Substitutions in a minibinder against THEM4

The starting design is a 71-residue minibinder that lays two helices against its target, the acyl-coenzyme A thioesterase THEM4.

Target sequence: MSEPFVSERDHLQGLHWQCFGCGQENRLGLRLNIRLVGDRTECTFTPIPEFQGPPGVAHSGIIATVLDEVMSQLIYAQLQLAVTRKIEITYRRPIRVGQTYYFSAWIVKQNTRIIAAKAEARDAEGNQVARARGIFAPMDEERVAKFLDKD

Starting design: DYLEGYSKETQEKVRALRQKAFAVFLKFQNELVEEGKGKSSKEQRELTKEVYKEMFKDNRKLQKKIKKVLQ

Co-folded model of the target and the binder:
């Protein structure tokens, strides 16, 4: 889905400029440009050779990072801080270096104890190449402060 | 979507509240990303704590509005 709302300045950069997934200043990161489109996040991703696991194929952990990030950024965009508790991923087809894939995520359930989200990756022909289900735990202000107080 | 059991009008009201929340989030994101550049790890942690505190306040306001819409 393309929307006039989407521009270079509307992409989600996360809450930390050196995040491995979306941080634009992390020289070793994925530098994902994630956009909010309606009730979904969307992101295109073209793995570079440095991201391969098997020859010519993106490492499954890299794909896991993209899937986690599109789900997490959607949650953050609703002003909700949360941590990933579980990601379940089904890899259906190889995701190849140099080819562009289309990731999206949406929330399927949300209450005070958990947020459940789903994500998927599709190739240029629309075939689903991977999908994910994530469980996220909302963080309260005290817990976040404790995470940030370490020296 | 967890809103499936509600009317279209209710879903639209919640979606509108979420769009306003997104605009607020972009302000926080911009503050953290732009103000955090060039700062030490300790300074970044302190800035992040200040921004998260405001995000929690706005999240609570948002959740109250959504709850009122959902009854």
């Amino acid at each position: 889905m393309s929307e006039p709302f989407v521009s270079e300045r509307d992409h989600l950069q996360g809450l930390h400029w050196q995040c491995f997934g979306c941080g634009q200043e992390n020289r070793l990161g994925l530098r994902l440009n994630i956009r909010l489109v309606g009730d979904r996040t969307e992101c295109t991703f073209t793995p570079i050779p440095e991201f391969q696991g098997p020859p010519g194929v993106a490492h499954s952990g890299i794909i896991a990072t993209v899937l986690d990030e599109v789900m997490s950024q959607l949650i953050y965009a609703q002003l909700q801080l949360a941590v990933t508790r579980k990601i379940e991923i089904t890899y259906r087809r190889p995701i190849r270096v140099g080819q562009t894939y289309y990731f999206s995520a949406w929330i399927v359930k949300q209450n005070t104890r958990i947020i459940a989200a789903k994500a998927e990756a599709r190739d240029a022909e629309g075939n689903q190449v991977a999908r994910a289900r994530g469980i996220f735990a909302p963080m309260d202000e005290e817990r976040v402060a404790k995470f940030l107080d370490k020296d | 979507d967890y809103l499936e059991g509600y009317s279209k009008e209710t879903q639209e009201k919640v979606r509108a509240l979420r769009q306003k929340a997104f605009a607020v989030f972009l302000k926080f994101q911009n503050e953290l990303v732009e103000e955090g550049k060039g700062k030490s790890s300790k300074e970044q942690r302190e800035l992040t704590k200040e921004v998260y505190k405001e995000m929690f306040k706005d999240n609570r306001k948002l959740q109250k509005k959504i709850k009122k819409v959902l009854q």

On the binder's first helix, F22 and F25 cover a largely hydrophobic patch that includes target L12, L15, L36, Y76 and A77. On the second, Y52, M55 and F56 gather around target L81, while basic side chains on both helices pair with acidic target residues. All structures and binding effects here are computed, not measured. Each mutant is made from, and compared with, the best design so far, called the parent.

1. Binder R18 rests on target Q78, and binder K37, in a loop, forms a salt bridge with target E25. Would R18→V/K37→Q count as affinity-maturing? No, predicted affinity stays flat, and the parent is kept. V18 still meets target Q78, Q37 has no lasting partner, and binder Q19 gains a hydrogen bond to the backbone of target G38. The salt bridge seems either dispensable or offset by other changes.

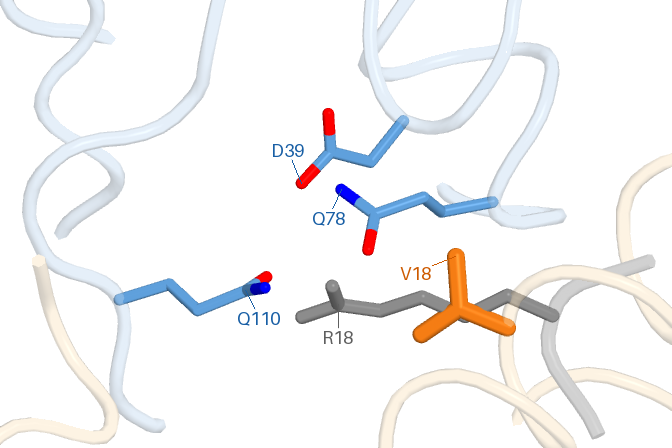
R18→V is shown with target D39, Q78 and Q110, with the old side chain gray, the new one orange and target residues blue. Dashes in these pictures mark polar contacts in a single prediction; only those that persist from model to model count as bonds in the text.

2. Binder N59, on the second helix, lies against target L79 and hydrogen-bonds to its backbone. Does the N59→M mutant bind less or more avidly than the parent? Far less avidly, by prediction, and it is dropped. No reliable bound arrangement emerges, so its contacts cannot be read. Methionine is longer and lacks the amide that made the hydrogen bond, and either difference could matter.

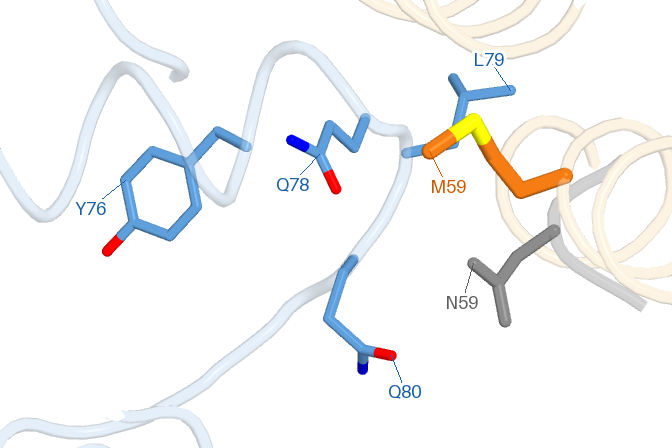
The N59→M mutant is laid onto the parent's pose beside target Y76, Q78, L79 and Q80.

3. Binder F28, on the first helix, also touches target L79. What does F28→N do to binding? It strengthens predicted binding, and this mutant becomes the parent. N28 has no persistent target contact, but binder F22 now reaches target Y76, binder Q29 hydrogen-bonds to that tyrosine, and target L79 meets binder F25 in place of A21 and V24. Removing the bulky ring may let the helix settle more favorably.

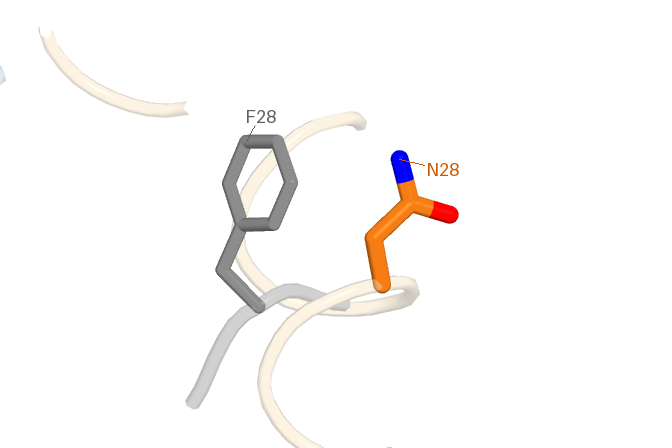
F28→N is shown with the old binder laid onto the new pose and no target residue near enough to draw.

4. Binder G36 grazes target W17, while binder Q44 lies against that ring and hydrogen-bonds to target E25. Does G36→V/Q44→F damage binding? It does; modelled binding suffers, and the parent stays. F44 keeps the tryptophan contact without the hydrogen bond, and V36 finds no stable partner. Backbone hydrogen bonds from binder V33 and G38 also disappear, although binder K37 picks up target W17 and E25. Losing either the flexible glycine or the polar glutamine could be responsible.

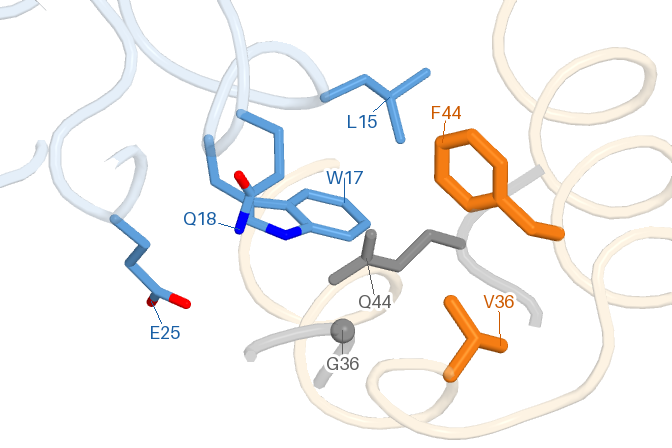
G36→V/Q44→F is shown with target L15, W17, Q18 and E25.

5. Binder K61, on the second helix, makes no sustained contact with the target. Would K61→E mature affinity? No, computed affinity is about level, and the substitution is left behind. E61 likewise has no partner, which probably explains why reversing the charge matters so little.

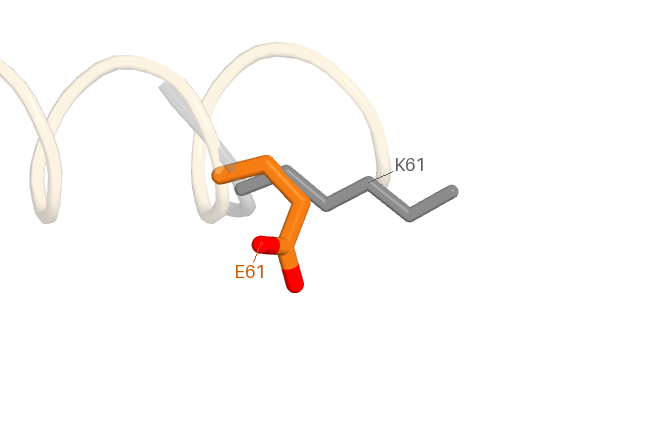
K61→E is shown with no target residue close enough to draw.

6. Binder N30 has no regular target partner, and binder L47 leans on target W17. Is the N30→S/L47→F mutant a less or more avid binder than the parent? It is predicted to be about equally avid, so neither substitution is kept. S30 remains unengaged and F47 still meets target W17, suggesting that an aromatic ring adds little to what leucine supplies.

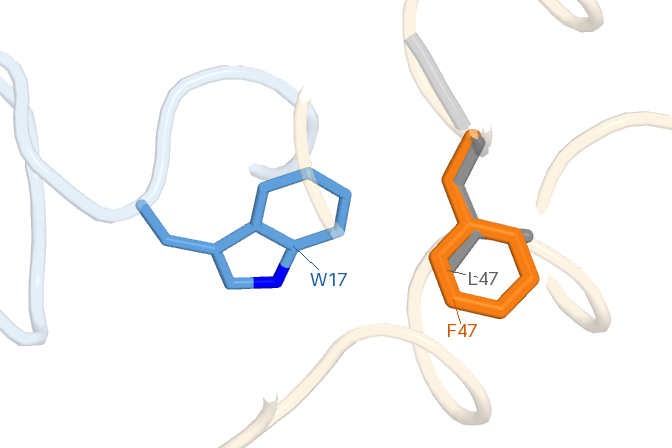
L47→F is shown beside target W17.

7. Binder F22 nestles among target L12, L36, Y76, A77 and L79. What does F22→Y do to binding? Nothing notable; predicted binding holds steady, and the parent is unchanged. Y22 retains target L12, L36 and A77 but loses the others. This mostly nonpolar patch appears to tolerate the added hydroxyl without rewarding it.

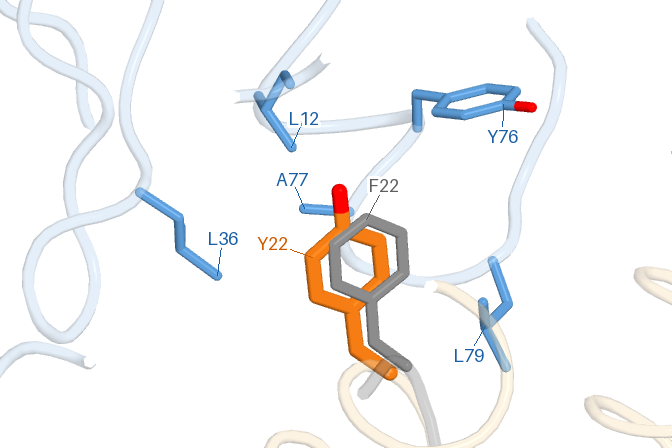
F22→Y is shown among target L12, L36, Y76, A77 and L79.

8. Binder Y52 presses against target L15, L81, V144 and L148 and hydrogen-bonds to target H16. Does Y52→E harm binding? It does; computed binding suffers, and tyrosine stays. E52 hydrogen-bonds to target H16 and Y76 and still touches L81, but gives up the other aliphatic partners. Binder F22 and Q29 also lose hold of target Y76. Polar bonds probably cannot repay the cost of replacing a large ring with a charge in hydrophobic surroundings.

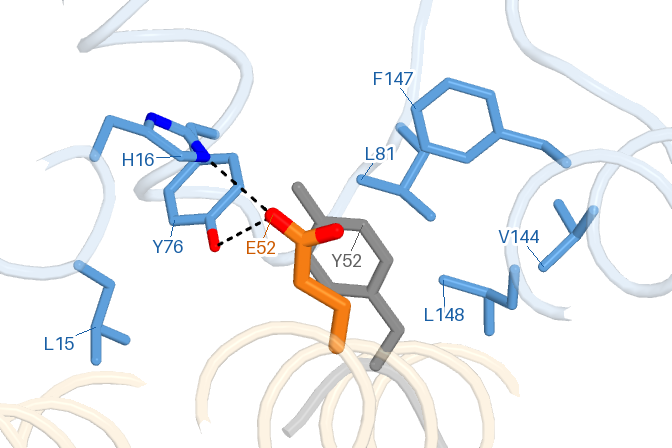
Y52→E is shown with target L15, H16, Y76, L81, V144, F147 and L148.

9. Binder K49 lies along target L148 and forms a salt bridge with target D149. Would K49→T be an affinity-maturing change? No, expected affinity stays flat, and the parent stands. The shorter threonine only brushes target L148 and cannot make the salt bridge, and binder T48 loses that leucine too. These contacts seem to contribute little in this parent.

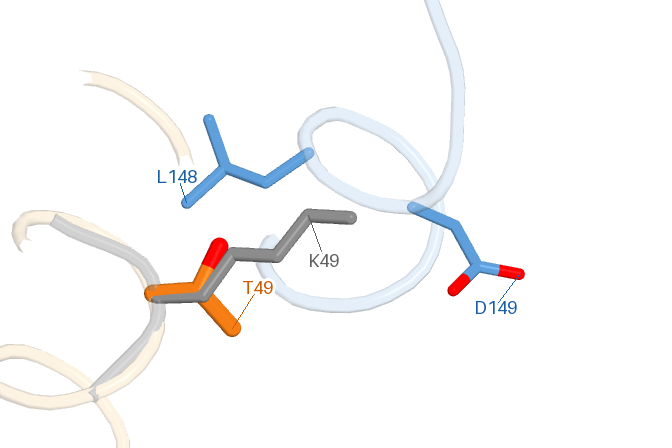
K49→T is shown beside target L148 and D149.

10. Binder Q44 touches target W17 and hydrogen-bonds to target E25, whereas binder E54 has no consistent target contact. Does the Q44→R/E54→K mutant bind less or more avidly? More avidly, in the prediction, and both substitutions pass into the new parent. R44 stays on target W17 and forms a salt bridge with target E25, while K54 remains free. Binder Q29 gains a hydrogen bond to the backbone of target L12, though binder V33, G38 and L47 lose contacts. Arginine plausibly suits an aromatic ring beside an acid, but its effect cannot be separated from the charge reversal at position 54.

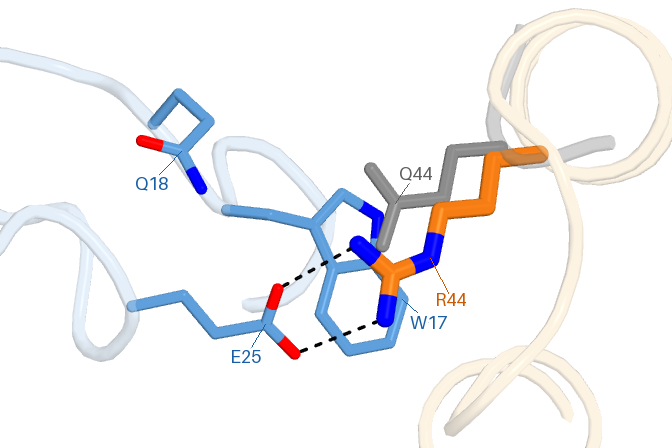
Q44→R is shown with target W17, Q18 and E25.

11. Binder F56, on the second helix, covers target L81, D140, E141 and V144. How does F56→L affect binding? It strengthens modelled binding and is carried forward. L56 touches only target E141 and V144, but binder R45 and K49 gain hydrogen bonds to the backbones of target K150 and L148, respectively. A smaller hydrophobic side chain may let this helix fit better against the target's C-terminal stretch.

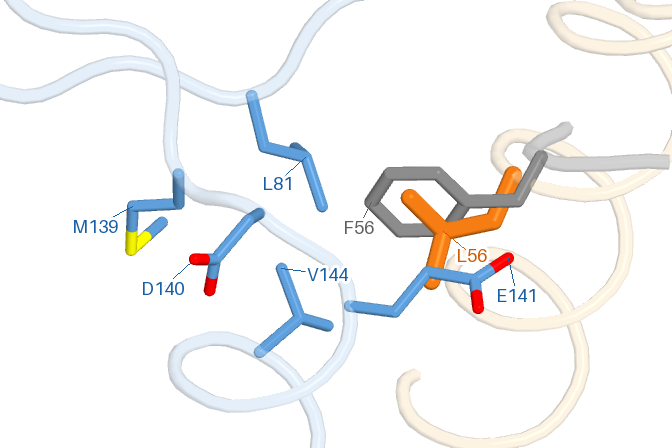
F56→L is shown with target L81, M139, D140, E141 and V144.

12. Binder L26, on the first helix, sits against target loop residues V6 and D10. Does L26→F damage binding? It does; predicted binding declines, and the mutant is set aside. F26 meets target R9, H11 and L12 instead, and binder R45 loses its hydrogen bond to target K150. The ring may be too bulky for the spot that leucine occupies.

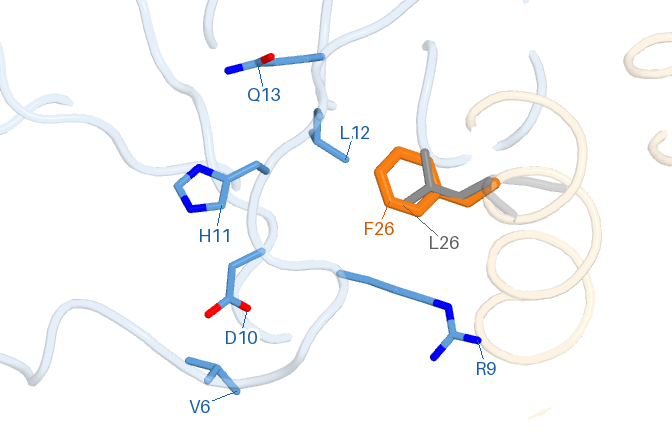
L26→F is shown with target V6, R9, D10, H11, L12 and Q13.

13. Binder K20, on the first helix, has no lasting partner on the target. Would K20→D mature affinity? No, modelled affinity hardly moves, and lysine is retained. D20 is also unengaged. Elsewhere, binder R45 loses its hydrogen bond to target K150 and its salt bridge with target D151, which suggests that these links to the target's tail are not essential.

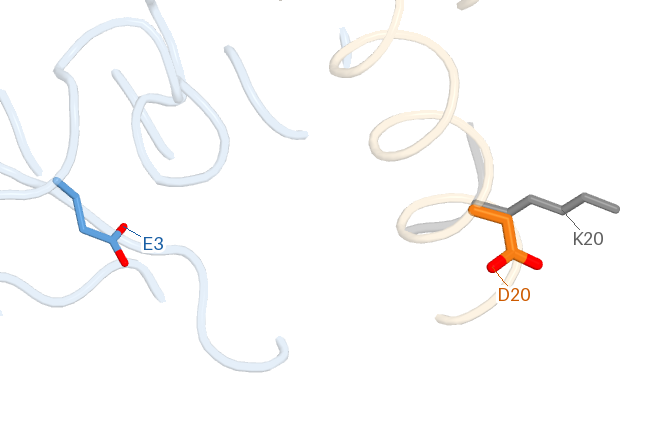
K20→D is shown with target E3.

14. Binder N30 only skims target D10 and H11. Does the N30→D mutant bind less or more avidly than the parent? Less avidly, as computed, so it is not kept. D30 forms a salt bridge with target R9, but binder F22 loses target L12 and Y76, and binder Q29 loses its bond to the backbone of target L12. Since serine was tolerated here in an earlier double mutant, the negative charge may be the trouble, perhaps drawing the helix away from better contacts.

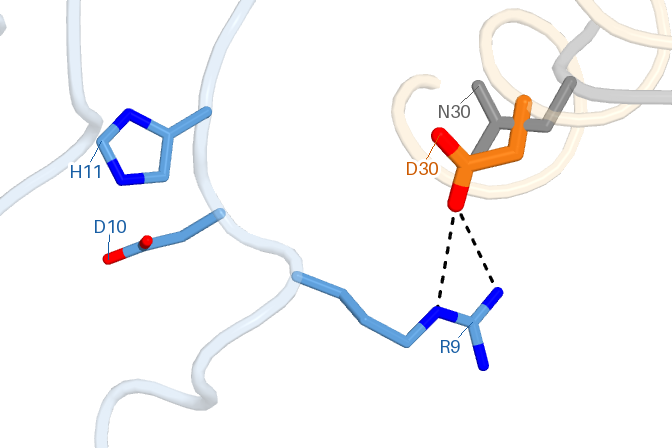
N30→D is shown beside target R9, D10 and H11.

15. Binder L26 offers a nonpolar side chain to target V6 and D10. What does L26→K do to binding? It weakens predicted binding, and leucine stays. K26 forms a salt bridge with target D10 and touches target L36, yet binder F22 and Q29 lose the same contacts as in the previous mutant. Taken with the phenylalanine result, this suggests that leucine's compact shape matters more than pairing with the nearby acid.

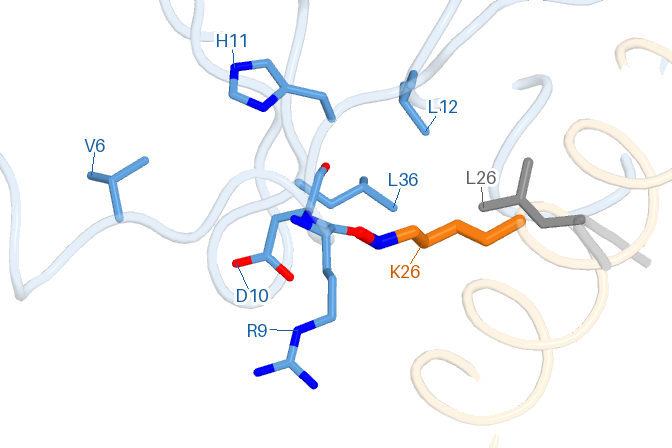
L26→K is shown with target V6, R9, D10, H11, L12 and L36.

16. Binder K20 holds no steady contact, while binder R44 rests on target W17 and pairs with target E25. Does K20→H/R44→W impair binding? It does; modelled binding suffers greatly, and the parent is kept. H20 stays unengaged, and W44 lies against target L15 and W17 with no salt bridge. Binder F22, Q29 and K49 also lose contacts. Losing the arginine is the likelier cause, echoing the mutant that carried F44, though neither aromatic substitution was tried alone.

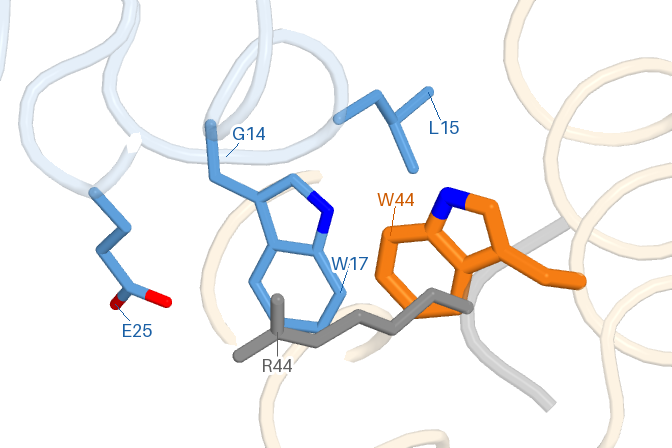
R44→W is shown with target G14, L15, W17 and E25.

17. Binder R15 forms a salt bridge with target D39, and binder F25 lies on target Y76 and L79. Would R15→P/F25→E be considered affinity-maturing? No, it sharply erodes predicted affinity and is discarded. Neither new residue keeps hold of the target, and binder Y2, F22 and Q29 lose contacts as well. Proline can disrupt a helix, and glutamate is poorly suited to a hydrophobic patch, so either or both may explain the fall.

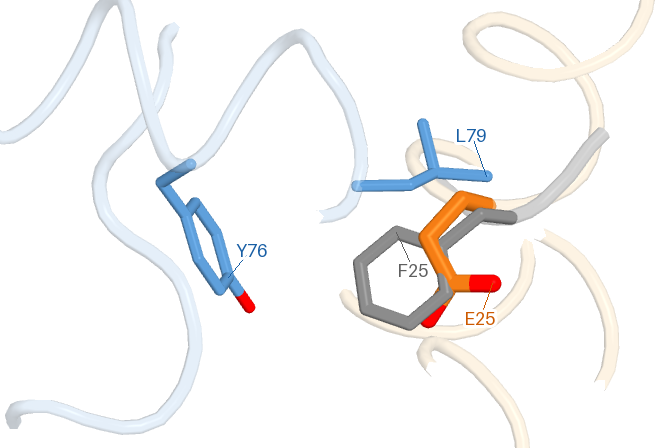
F25→E is shown beside target Y76 and L79.

18. Binder M55, on the second helix, fits against target Y76, L79, Q80 and L81. Does the M55→L mutant bind less or more avidly? About equally avidly, by prediction, and methionine is retained. L55 reaches the same target residues, so a hydrophobic side chain of similar size appears to be enough.

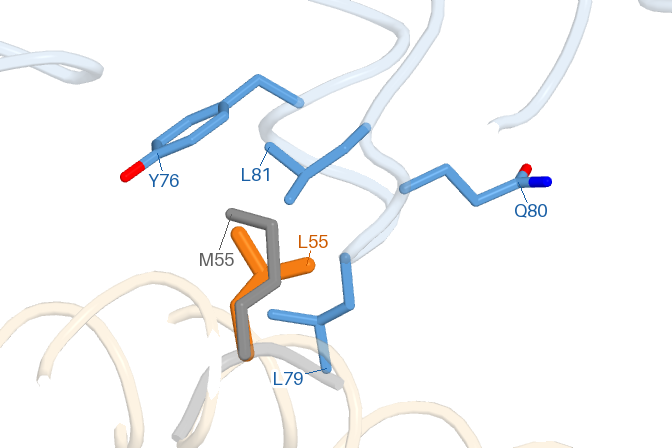
M55→L is shown among target Y76, L79, Q80 and L81.

The best design overall is mutant 11, which carries F28→N/Q44→R/E54→K/F56→L. It is predicted to bind far better than the starting design, and its interface is modelled with confidence.

Final design: DYLEGYSKETQEKVRALRQKAFAVFLKNQNELVEEGKGKSSKERRELTKEVYKKMLKDNRKLQKKIKKVLQ

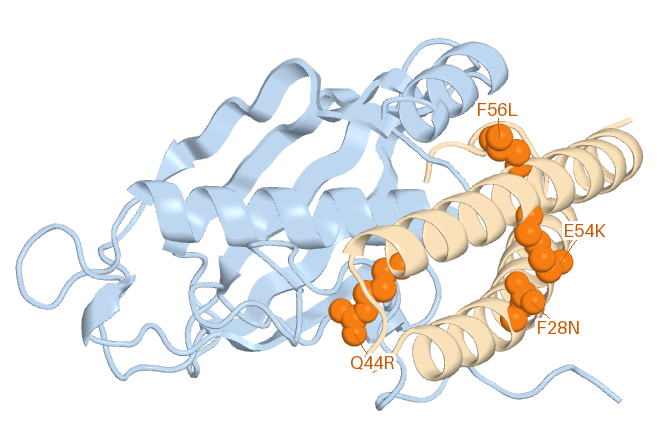
The whole final complex is shown with the target pale blue, the binder pale orange and the side chains that differ from the start as orange spheres.

What does this target want from a binder? The predictions favor a hydrophobic core contributed by both helices. On the first, that means an aromatic ring at binder position 22, where phenylalanine and tyrosine both serve, leucine at 26, and probably phenylalanine at 25 against target Y76 and L79. On the second, it means tyrosine at 52 and methionine or leucine at 55, around target L81. Less bulk can help, since asparagine at 28 and leucine at 56 are each favored over phenylalanine.

Around that core, the predictions favor keeping binder N59 beside target L79, although its original hydrogen bond is absent from the final design. They also favor arginine at 44 against target W17 and E25, tested only together with lysine at 54. Binder Q29 was never substituted, but several mutants with weaker predicted binding lose one of its hydrogen bonds.

The predictions argue against glutamate at binder position 52, aspartate at 30, phenylalanine or lysine at 26, and especially methionine at 59. Evidence from paired substitutions also cautions against aromatics at 44, valine at 36, proline at 15 and glutamate at 25. Charge reversals at 20 and 61 make little computed difference, and a new salt bridge appears to be a poor trade when it comes with looser packing around binder F22.